The starting design was a nanobody directed at RuvA, a subunit of the bacterial Holliday junction branch migration complex.

Target: MIAALTGRVFSIQADRAVIDVAGVGYEVFLATDSVARLPEVGEEILLHIHTNVREDAITLYGFLEPEAKELFLILKTVSGIGPKLALAMLSGLHVADLCRAITEGDIKTLTTLQGVGRKTAERVCVDLKEKVGHLVQGE

Starting nanobody, numbered sequentially along the chain: QVQLQESGGGLVQPGGSLRLSCAASGSISGLLAMGWYRQPPGKQREWVATINSGGRTHYADSVKGRFAISRDNAKNTVYLQMNDLKPEDTAVYYCNALSPNGLSWGQGTQVTVSS

Here is the predicted structure of the unmutated complex.
Amino acid sequence: MIAALTGRVFSIQADRAVIDVAGVGYEVFLATDSVARLPEVGEEILLHIHTNVREDAITLYGFLEPEAKELFLILKTVSGIGPKLALAMLSGLHVADLCRAITEGDIKTLTTLQGVGRKTAERVCVDLKEKVGHLVQGE
Amino acid sequence: QVQLQESGGGLVQPGGSLRLSCAASGSISGLLAMGWYRQPPGKQREWVATINSGGRTHYADSVKGRFAISRDNAKNTVYLQMNDLKPEDTAVYYCNALSPNGLSWGQGTQVTVSS
């Protein structure tokens, strides 16, 4: 599996980038707000990667911080949350703010996230309340 | 193609304030986000703040509570209000914009915080 990429930004689109690693272009999907934080094309970057393997595809999801990757993986453990929804949740709030909303049971804030309804927000809070506290302050 | 022009940089004393502006022009239909990066002397460019098309704001931890990003849709301009400035905030500040076609950058404006 690919766990990280260090390379140069080859191209940037609204929901993805291609990272050139020694002449190999890796297509990486990122949260929209993470795409907005990428450096200029040609600049060096390190991305934390989750390799998602399906029967018919291998998809790379990219994160600027290791905490964001960790939260992404934790979100995916909740029934009804796949990679696309987990990534959308990370587009709407900074990692610390999302974790704080989860630990505090802040359904109202969670339901402002695209694709997150009340049932999903409640399930996230119930399932993850005691699993994300270390990400609020790095511990 | 989106064109970006920054303004408002300058020299300010520690504890002071500045407001940066970034005017967007050209192919600005469908902008998804605008934001600010900075490059301190001798360091890599670092993200500062982002505002998306829905008005949601995000900040780097180092500036949260001191900086405020805002947008004037009538003028297609994004602002960065910088309060309680510290010497560590000295940098060239770059505006960027994300459209469906990719990320565009301005030329930068110098901010110097010095006693």
């Amino acid at each position: 599996m690919i766990a990280a990429l260090t390379g140069r930004v080859f191209s940037i689109q609204a929901d993805r980038a291609v990272i050139d690693v020694a002449g190999v272009g890796y297509e990486v999907f990122l949260a929209t707000d993470s795409v907005a934080r990428l450096p200029e094309v040609g600049e060096e970057i390190l991305l934390h990667i989750h390799t998602n393997v399906r029967e018919d595809a291998i998809t790379l999801y990219g994160f600027l911080e290791p905490e964001a990757k960790e939260l992404f993986l934790i979100l995916k453990t909740v029934s009804g949350i796949g990679p696309k929804l987990a990534l959308a949740m990370l587009s709407g709030l900074h990692v610390a703010d999302l974790c704080r909303a989860i630990t505090e049971g802040d359904i109202k804030t969670l339901t402002t996230l695209q694709g997150v309804g009340r049932k999903t927000a409640e399930r996230v809070c119930v399932d993850l309340k005691e699993k994300v506290g270390h990400l609020v302050q790095g511990e | 193609q989106v064109q970006l022009q920054e303004s408002g940089g300058g020299l300010v004393q520690p504890g002071g304030s500045l407001r940066l502006s970034c005017a967007a022009s050209g192919s600005i239909s469908g902008l998804l986000a605008m934001g600010w990066y900075r490059q301190p002397p001798g360091k890599q460019r670092e993200w500062v703040a982002t505002i998306n098309s829905g008005g949601r704001t995000h900040y780097a931890d180092s500036v949260k509570g001191r900086f405020a990003i805002s947008r004037d849709n009538a003028k297609n301009t994004v602002y960065l209000q910088m309060n309680d400035l510290k010497p560590e905030d000295t940098a060239v500040y770059y505006c960027n914009a994300l459209s469906p076609n990719g990320l565009s950058w301005g030329q930068g404006t110098q901010v110097t915080v010095s006693s």

The nanobody sat against RuvA with both loops and framework. In CDR3, Leu98 packed on RuvA's Val35 and Ala36, and Leu103 on its Ile12. In CDR2, His58 hydrogen-bonded to RuvA's Asp33, and Arg56 lay against its Gly92. Framework residues Tyr37 and Trp47 met the target's Arg37, while Arg45 formed a salt bridge with its Glu40. All structures and binding effects described here were computed, not measured.

## Candidate 1

Gly102→Ser + Leu103→Ala altered two CDR3 residues, one grazing RuvA's Ile12 and the other packed against it. The variant's predicted affinity sank below that of the starting design, which was kept. No reliable pose emerged. Alanine may have been too short to cover Ile12, though the serine could also have contributed.

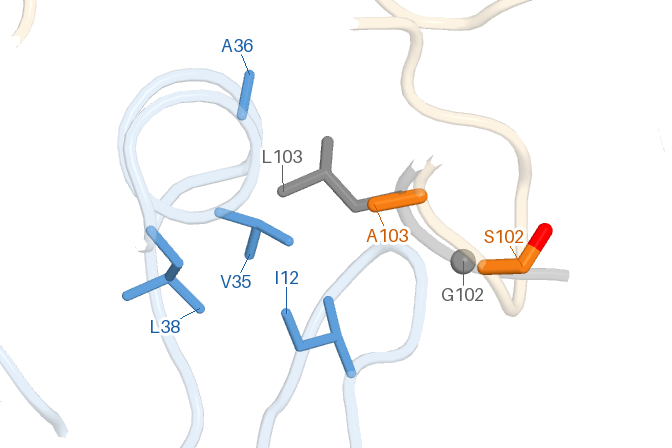
Leu103→Ala + Gly102→Ser overlaid on the earlier pose near RuvA's Ile12 and Ala36, with old side chains gray, new ones orange and target residues blue. In every panel, a dashed line is a polar contact in that particular model; the text follows the consensus of the predictions, so the two can differ.

## Candidate 2

Leu98→Ile + Ser99→Gly + Leu103→Gln changed both CDR3 leucines and a serine that brushed RuvA's Ala14. With these substitutions, affinity was expected to fall, so they were dropped. The binder could not be placed with confidence. Polar glutamine was plausibly a poor partner for the target's Ile12, but no single change could be blamed.

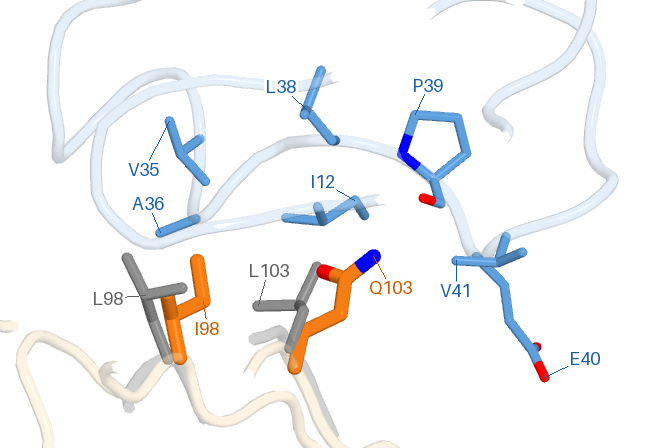
Leu98→Ile + Leu103→Gln overlaid on the earlier pose near RuvA's Ile12, Val35 and Ala36.

## Candidate 3

Ser99→Ile + Leu103→Phe replaced the residues beside RuvA's Ala14 and Ile12. Predicted binding improved greatly, and this became the working design. Phe103 reached the target's Ala36 as well as Ile12, whereas Ile99 still only skimmed Ala14. The binder's Tyr37 shifted its hydrogen bond from the backbone of RuvA's Arg37 to that of Ala36. Added nonpolar surface may have helped, although the two substitutions could not be separated.

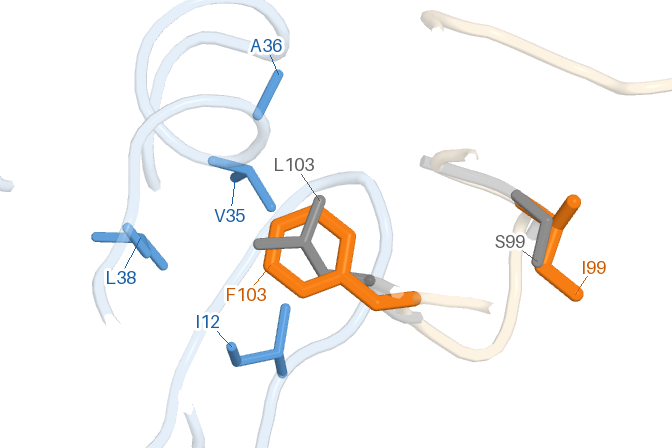
Leu103→Phe + Ser99→Ile beside RuvA's Ile12, Val35, Ala36 and Leu38.

## Candidate 4

Arg56→Val + Phe103→Leu removed an arginine that now hydrogen-bonded to the backbone of RuvA's Gly92 and packed on Gly92 and Leu93, along with the ring lying on Ile12 and Ala36. For predicted binding the pair was harmful, and it was set aside. Val56 scarcely reached the target, and Leu103 packed on Ile12 alone. Reduced contact at both sites probably explained the decline.

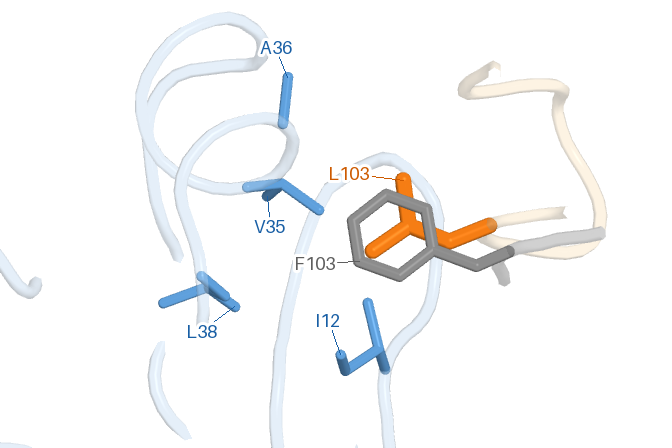
Phe103→Leu beside RuvA's Ile12 and Ala36.

## Candidate 5

His58→Tyr + Ile99→Ser exchanged a histidine that bonded to RuvA's Asp33 and packed on Arg37 and His94, and an isoleucine just touching Ala14. The change seemed to hurt modelled binding badly and was not kept. With no dependable pose, the cause could not be traced to either substitution.

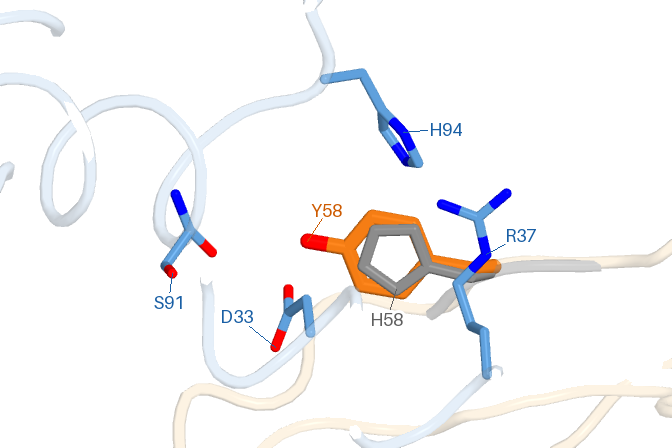
His58→Tyr overlaid on the earlier pose near RuvA's Asp33, Arg37 and His94.

## Candidate 6

Leu32→Met + Asn101→Leu + Gly102→Met replaced a CDR1 leucine resting on RuvA's Ala14 and Thr32, and two CDR3 residues grazing its Ile12 and Gln13. The combination sharply weakened predicted binding and was discarded. Its placement was uncertain. Losing the flexible glycine might have distorted CDR3, but this was not tested alone.

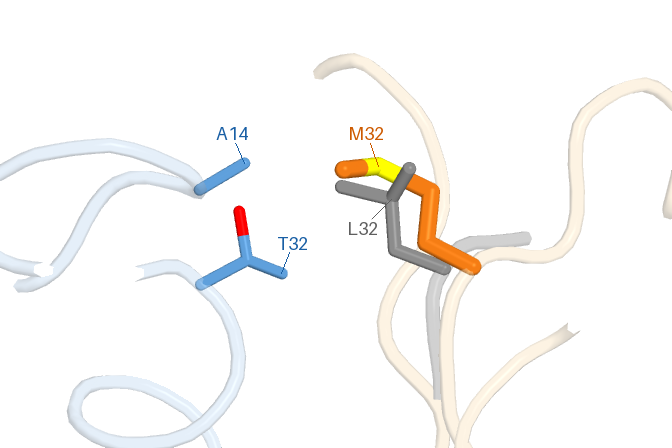
Leu32→Met overlaid on the earlier pose near RuvA's Ala14 and Thr32.

## Candidate 7

Leu32→Trp + Ala33→Ile + Phe103→Val enlarged two CDR1 residues, one on RuvA's Ala14 and Thr32 and one close to Ala36, and shrank the side chain covering Ile12. Predicted affinity sank far below that of the working design, which stood. No trustworthy pose was found. Crowding in CDR1 and poorer coverage of Ile12 were both possible causes.

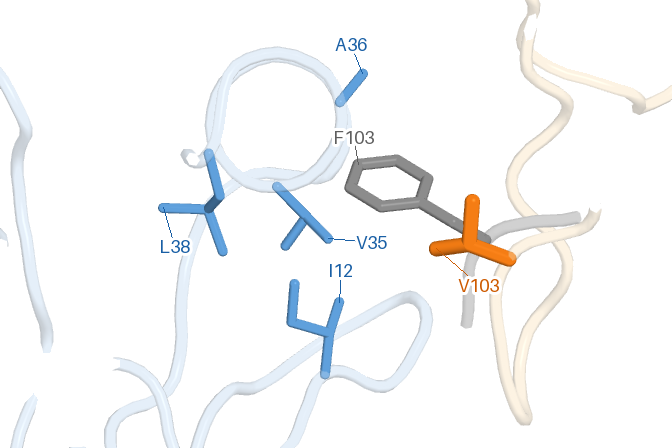
Phe103→Val overlaid on the earlier pose near RuvA's Ile12 and Ala36.

## Candidate 8

Arg56→Val + His58→Tyr + Phe103→Leu changed the residues on RuvA's Gly92, Asp33 and Ile12, respectively. With all three, affinity was expected to rise, and the variant became the working design. Tyr58 kept the histidine's hydrogen bond and packing partners, Val56 settled on the target's His94, and Leu103 held Ile12.

Only Tyr58 distinguished this variant from candidate 4, so it accounted for the gain in this setting, perhaps because its larger ring fitted the site more fully. Candidate 5 had also carried Tyr58, but with Arg56, Ser99 and Phe103, suggesting that its value depended on the other residues.

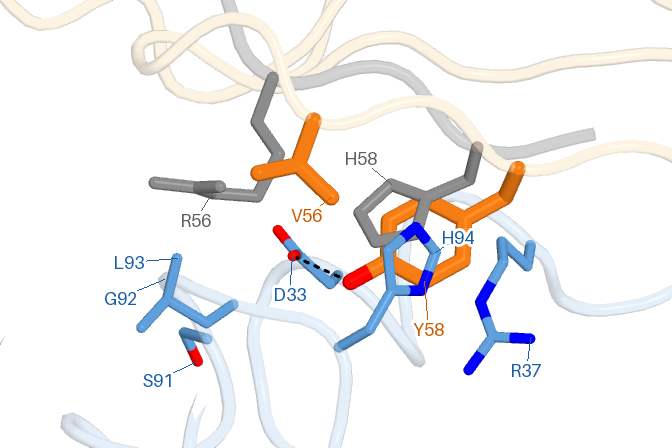
His58→Tyr + Arg56→Val beside RuvA's Asp33, Arg37, Leu93 and His94.

## Candidate 9

Tyr58→Ser removed the ring that contacted RuvA's Asp33, Arg37 and His94. Predicted binding deteriorated severely, and tyrosine was retained. Ser58 made only faint contact with His94, and the binder's Thr50 lost its hydrogen bond to the backbone of RuvA's Ala36. A hydroxyl apparently could not serve without a ring to extend its reach and provide packing.

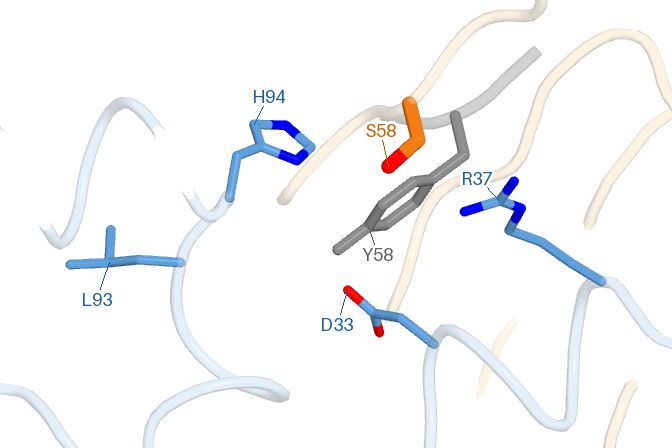
Tyr58→Ser beside RuvA's Asp33, Arg37 and His94.

## Candidate 10

Gly54→Leu added a side chain at a CDR2 position with no consistent target contact. For predicted binding this was beneficial, and it entered the working design. Leu54 packed on RuvA's Gly92. Glycine leaves its backbone exposed, and leucine probably helped by covering that surface.

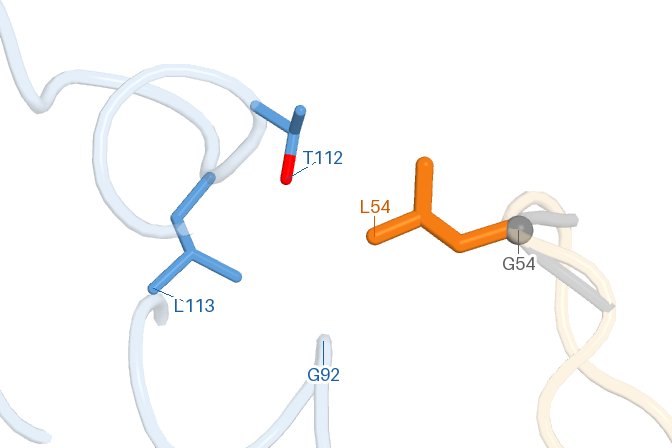
Gly54→Leu beside RuvA's Gly92, Thr112 and Leu113.

## Candidate 11

Leu54→Asp put a charge in place of the leucine on RuvA's Gly92. The change seemed to hurt computed binding, so leucine stayed. Asp54 hardly met Gly92, and the binder's Val56 lost its packing on the target's Leu93. Together with the glycine result, this suggested that the position rewarded nonpolar bulk.

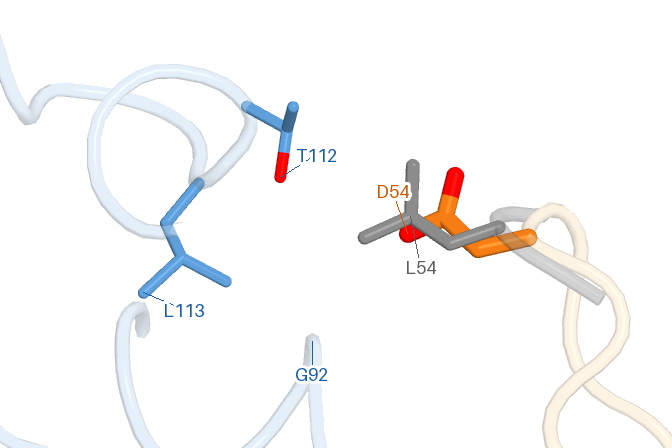
Leu54→Asp beside RuvA's Gly92, Thr112 and Leu113.

## Candidate 12

Thr57→His + Leu98→His replaced a CDR2 threonine whose backbone bonded to RuvA's His94, and the leucine now packed on Ala14, Thr32 and Val35. The pair greatly weakened predicted binding and was dropped. His57 preserved the backbone bond, while His98 kept the packing and added a hydrogen bond to the backbone of Ala14. The binder's Tyr37, however, lost its bond to RuvA's Ala36. These contacts did not readily explain so large a fall, though burying a polar ring on a mostly nonpolar patch may have been costly.

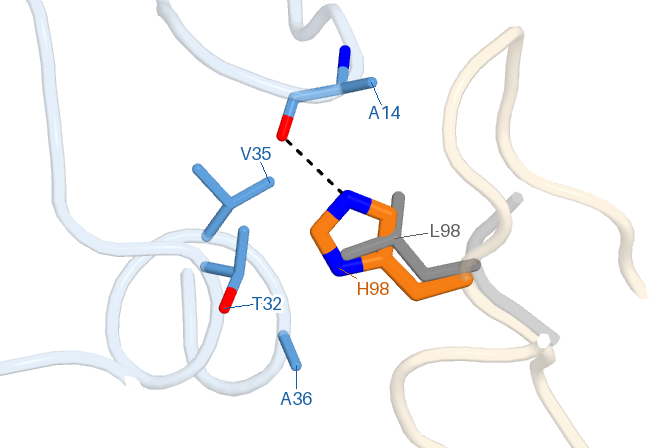
Leu98→His beside RuvA's Ala14, Thr32, Val35 and Ala36.

## Candidate 13

Gly30→His altered a CDR1 residue with no lasting contact with RuvA. Predicted affinity stayed about level, and the working design was unchanged. His30 also remained clear of the target, which probably explained the lack of effect.

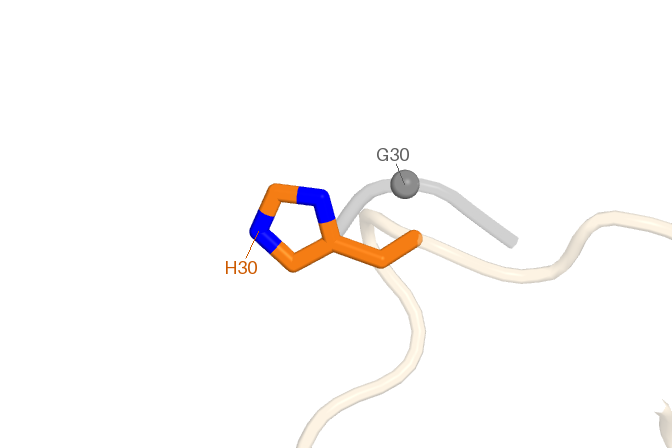
Gly30→His, with no target residue near enough to be drawn.

## Candidate 14

Leu54→Asn + Leu98→Arg + Ile99→Val changed the leucine on RuvA's Gly92, the leucine on Ala14, Thr32 and Val35, and the isoleucine at the edge of Ala14. Affinity was expected to fall steeply, and none was carried forward. The pose was unresolved. Replacing two packing leucines with polar or charged residues was a likely cause, though the individual effects were unknown.

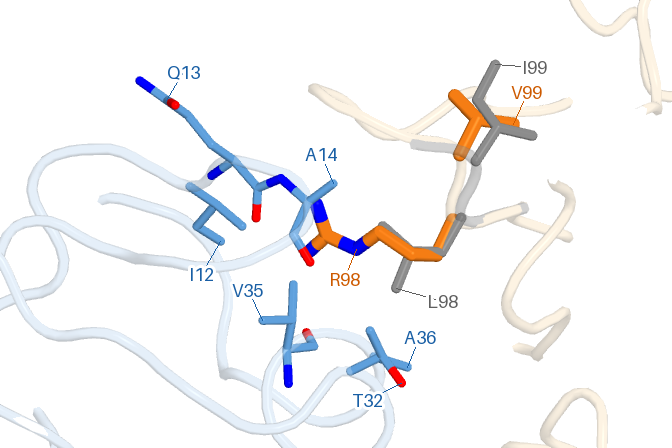
Leu98→Arg + Ile99→Val overlaid on the earlier pose near RuvA's Ala14, Thr32 and Val35.

## Candidate 15

Val56→Tyr enlarged the CDR2 residue packed on RuvA's Leu93 and His94. Predicted binding deteriorated markedly, and valine was retained. Tyr56 kept both contacts and also reached the target's Asp97, so lost packing did not explain the result. The rigid ring may have fitted awkwardly near Tyr58.

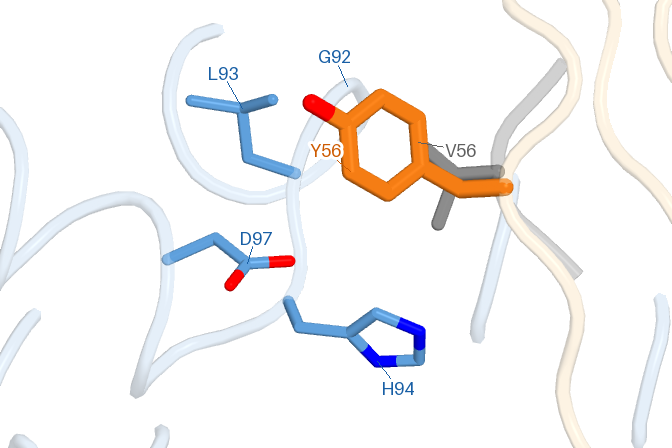
Val56→Tyr beside RuvA's Gly92, Leu93, His94 and Asp97.

## The resulting design

Candidate 10 was the best overall, with a confidently modelled interface and predicted binding far above that of the start. It carried Gly54→Leu + Arg56→Val + His58→Tyr + Ser99→Ile, with position 103 returned to leucine.

Final sequence: QVQLQESGGGLVQPGGSLRLSCAASGSISGLLAMGWYRQPPGKQREWVATINSLGVTYYADSVKGRFAISRDNAKNTVYLQMNDLKPEDTAVYYCNALIPNGLSWGQGTQVTVSS

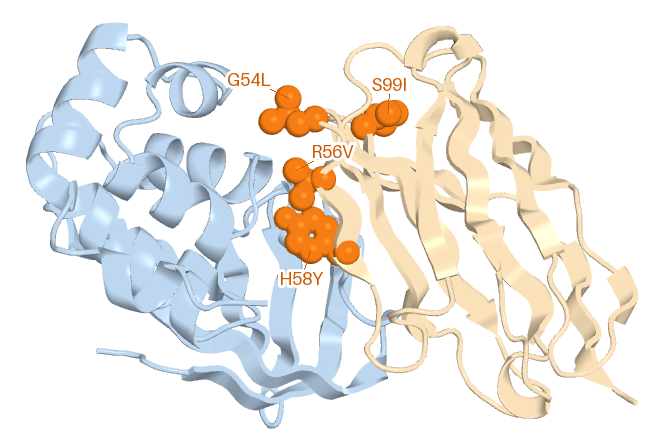
The final complex, with RuvA pale blue, the nanobody pale orange and side chains that differ from the start as orange spheres.

## What RuvA asked of a binder

In CDR2, the predictions favored tyrosine at binder position 58, bonding to RuvA's Asp33 and packing on Arg37 and His94. Beside it they favored compact Val56 against the target's Leu93 and His94, and nonpolar Leu54 over Gly92.

In CDR3, they favored leucine at 98 on RuvA's Ala14, Thr32 and Val35, and leucine or phenylalanine at 103 on Ile12. Ile99 was present in every improved design, but its slight contact left its role unclear. These CDR3 preferences were less certain because the substitutions always came in groups.

The binder's Tyr37, Gln44, Arg45, Trp47, Thr50, Asn52 and Thr57 completed the modelled interface, largely through hydrogen bonds, although only Thr57 was ever varied.

The predictions argued against serine at 58, tyrosine at 56 and aspartate at 54, and more tentatively against polar residues at 98 and small or polar ones at 103. Overall, they favored well-fitted nonpolar side chains around a hydrogen-bonding aromatic ring, and extra contacts alone did not ensure a gain.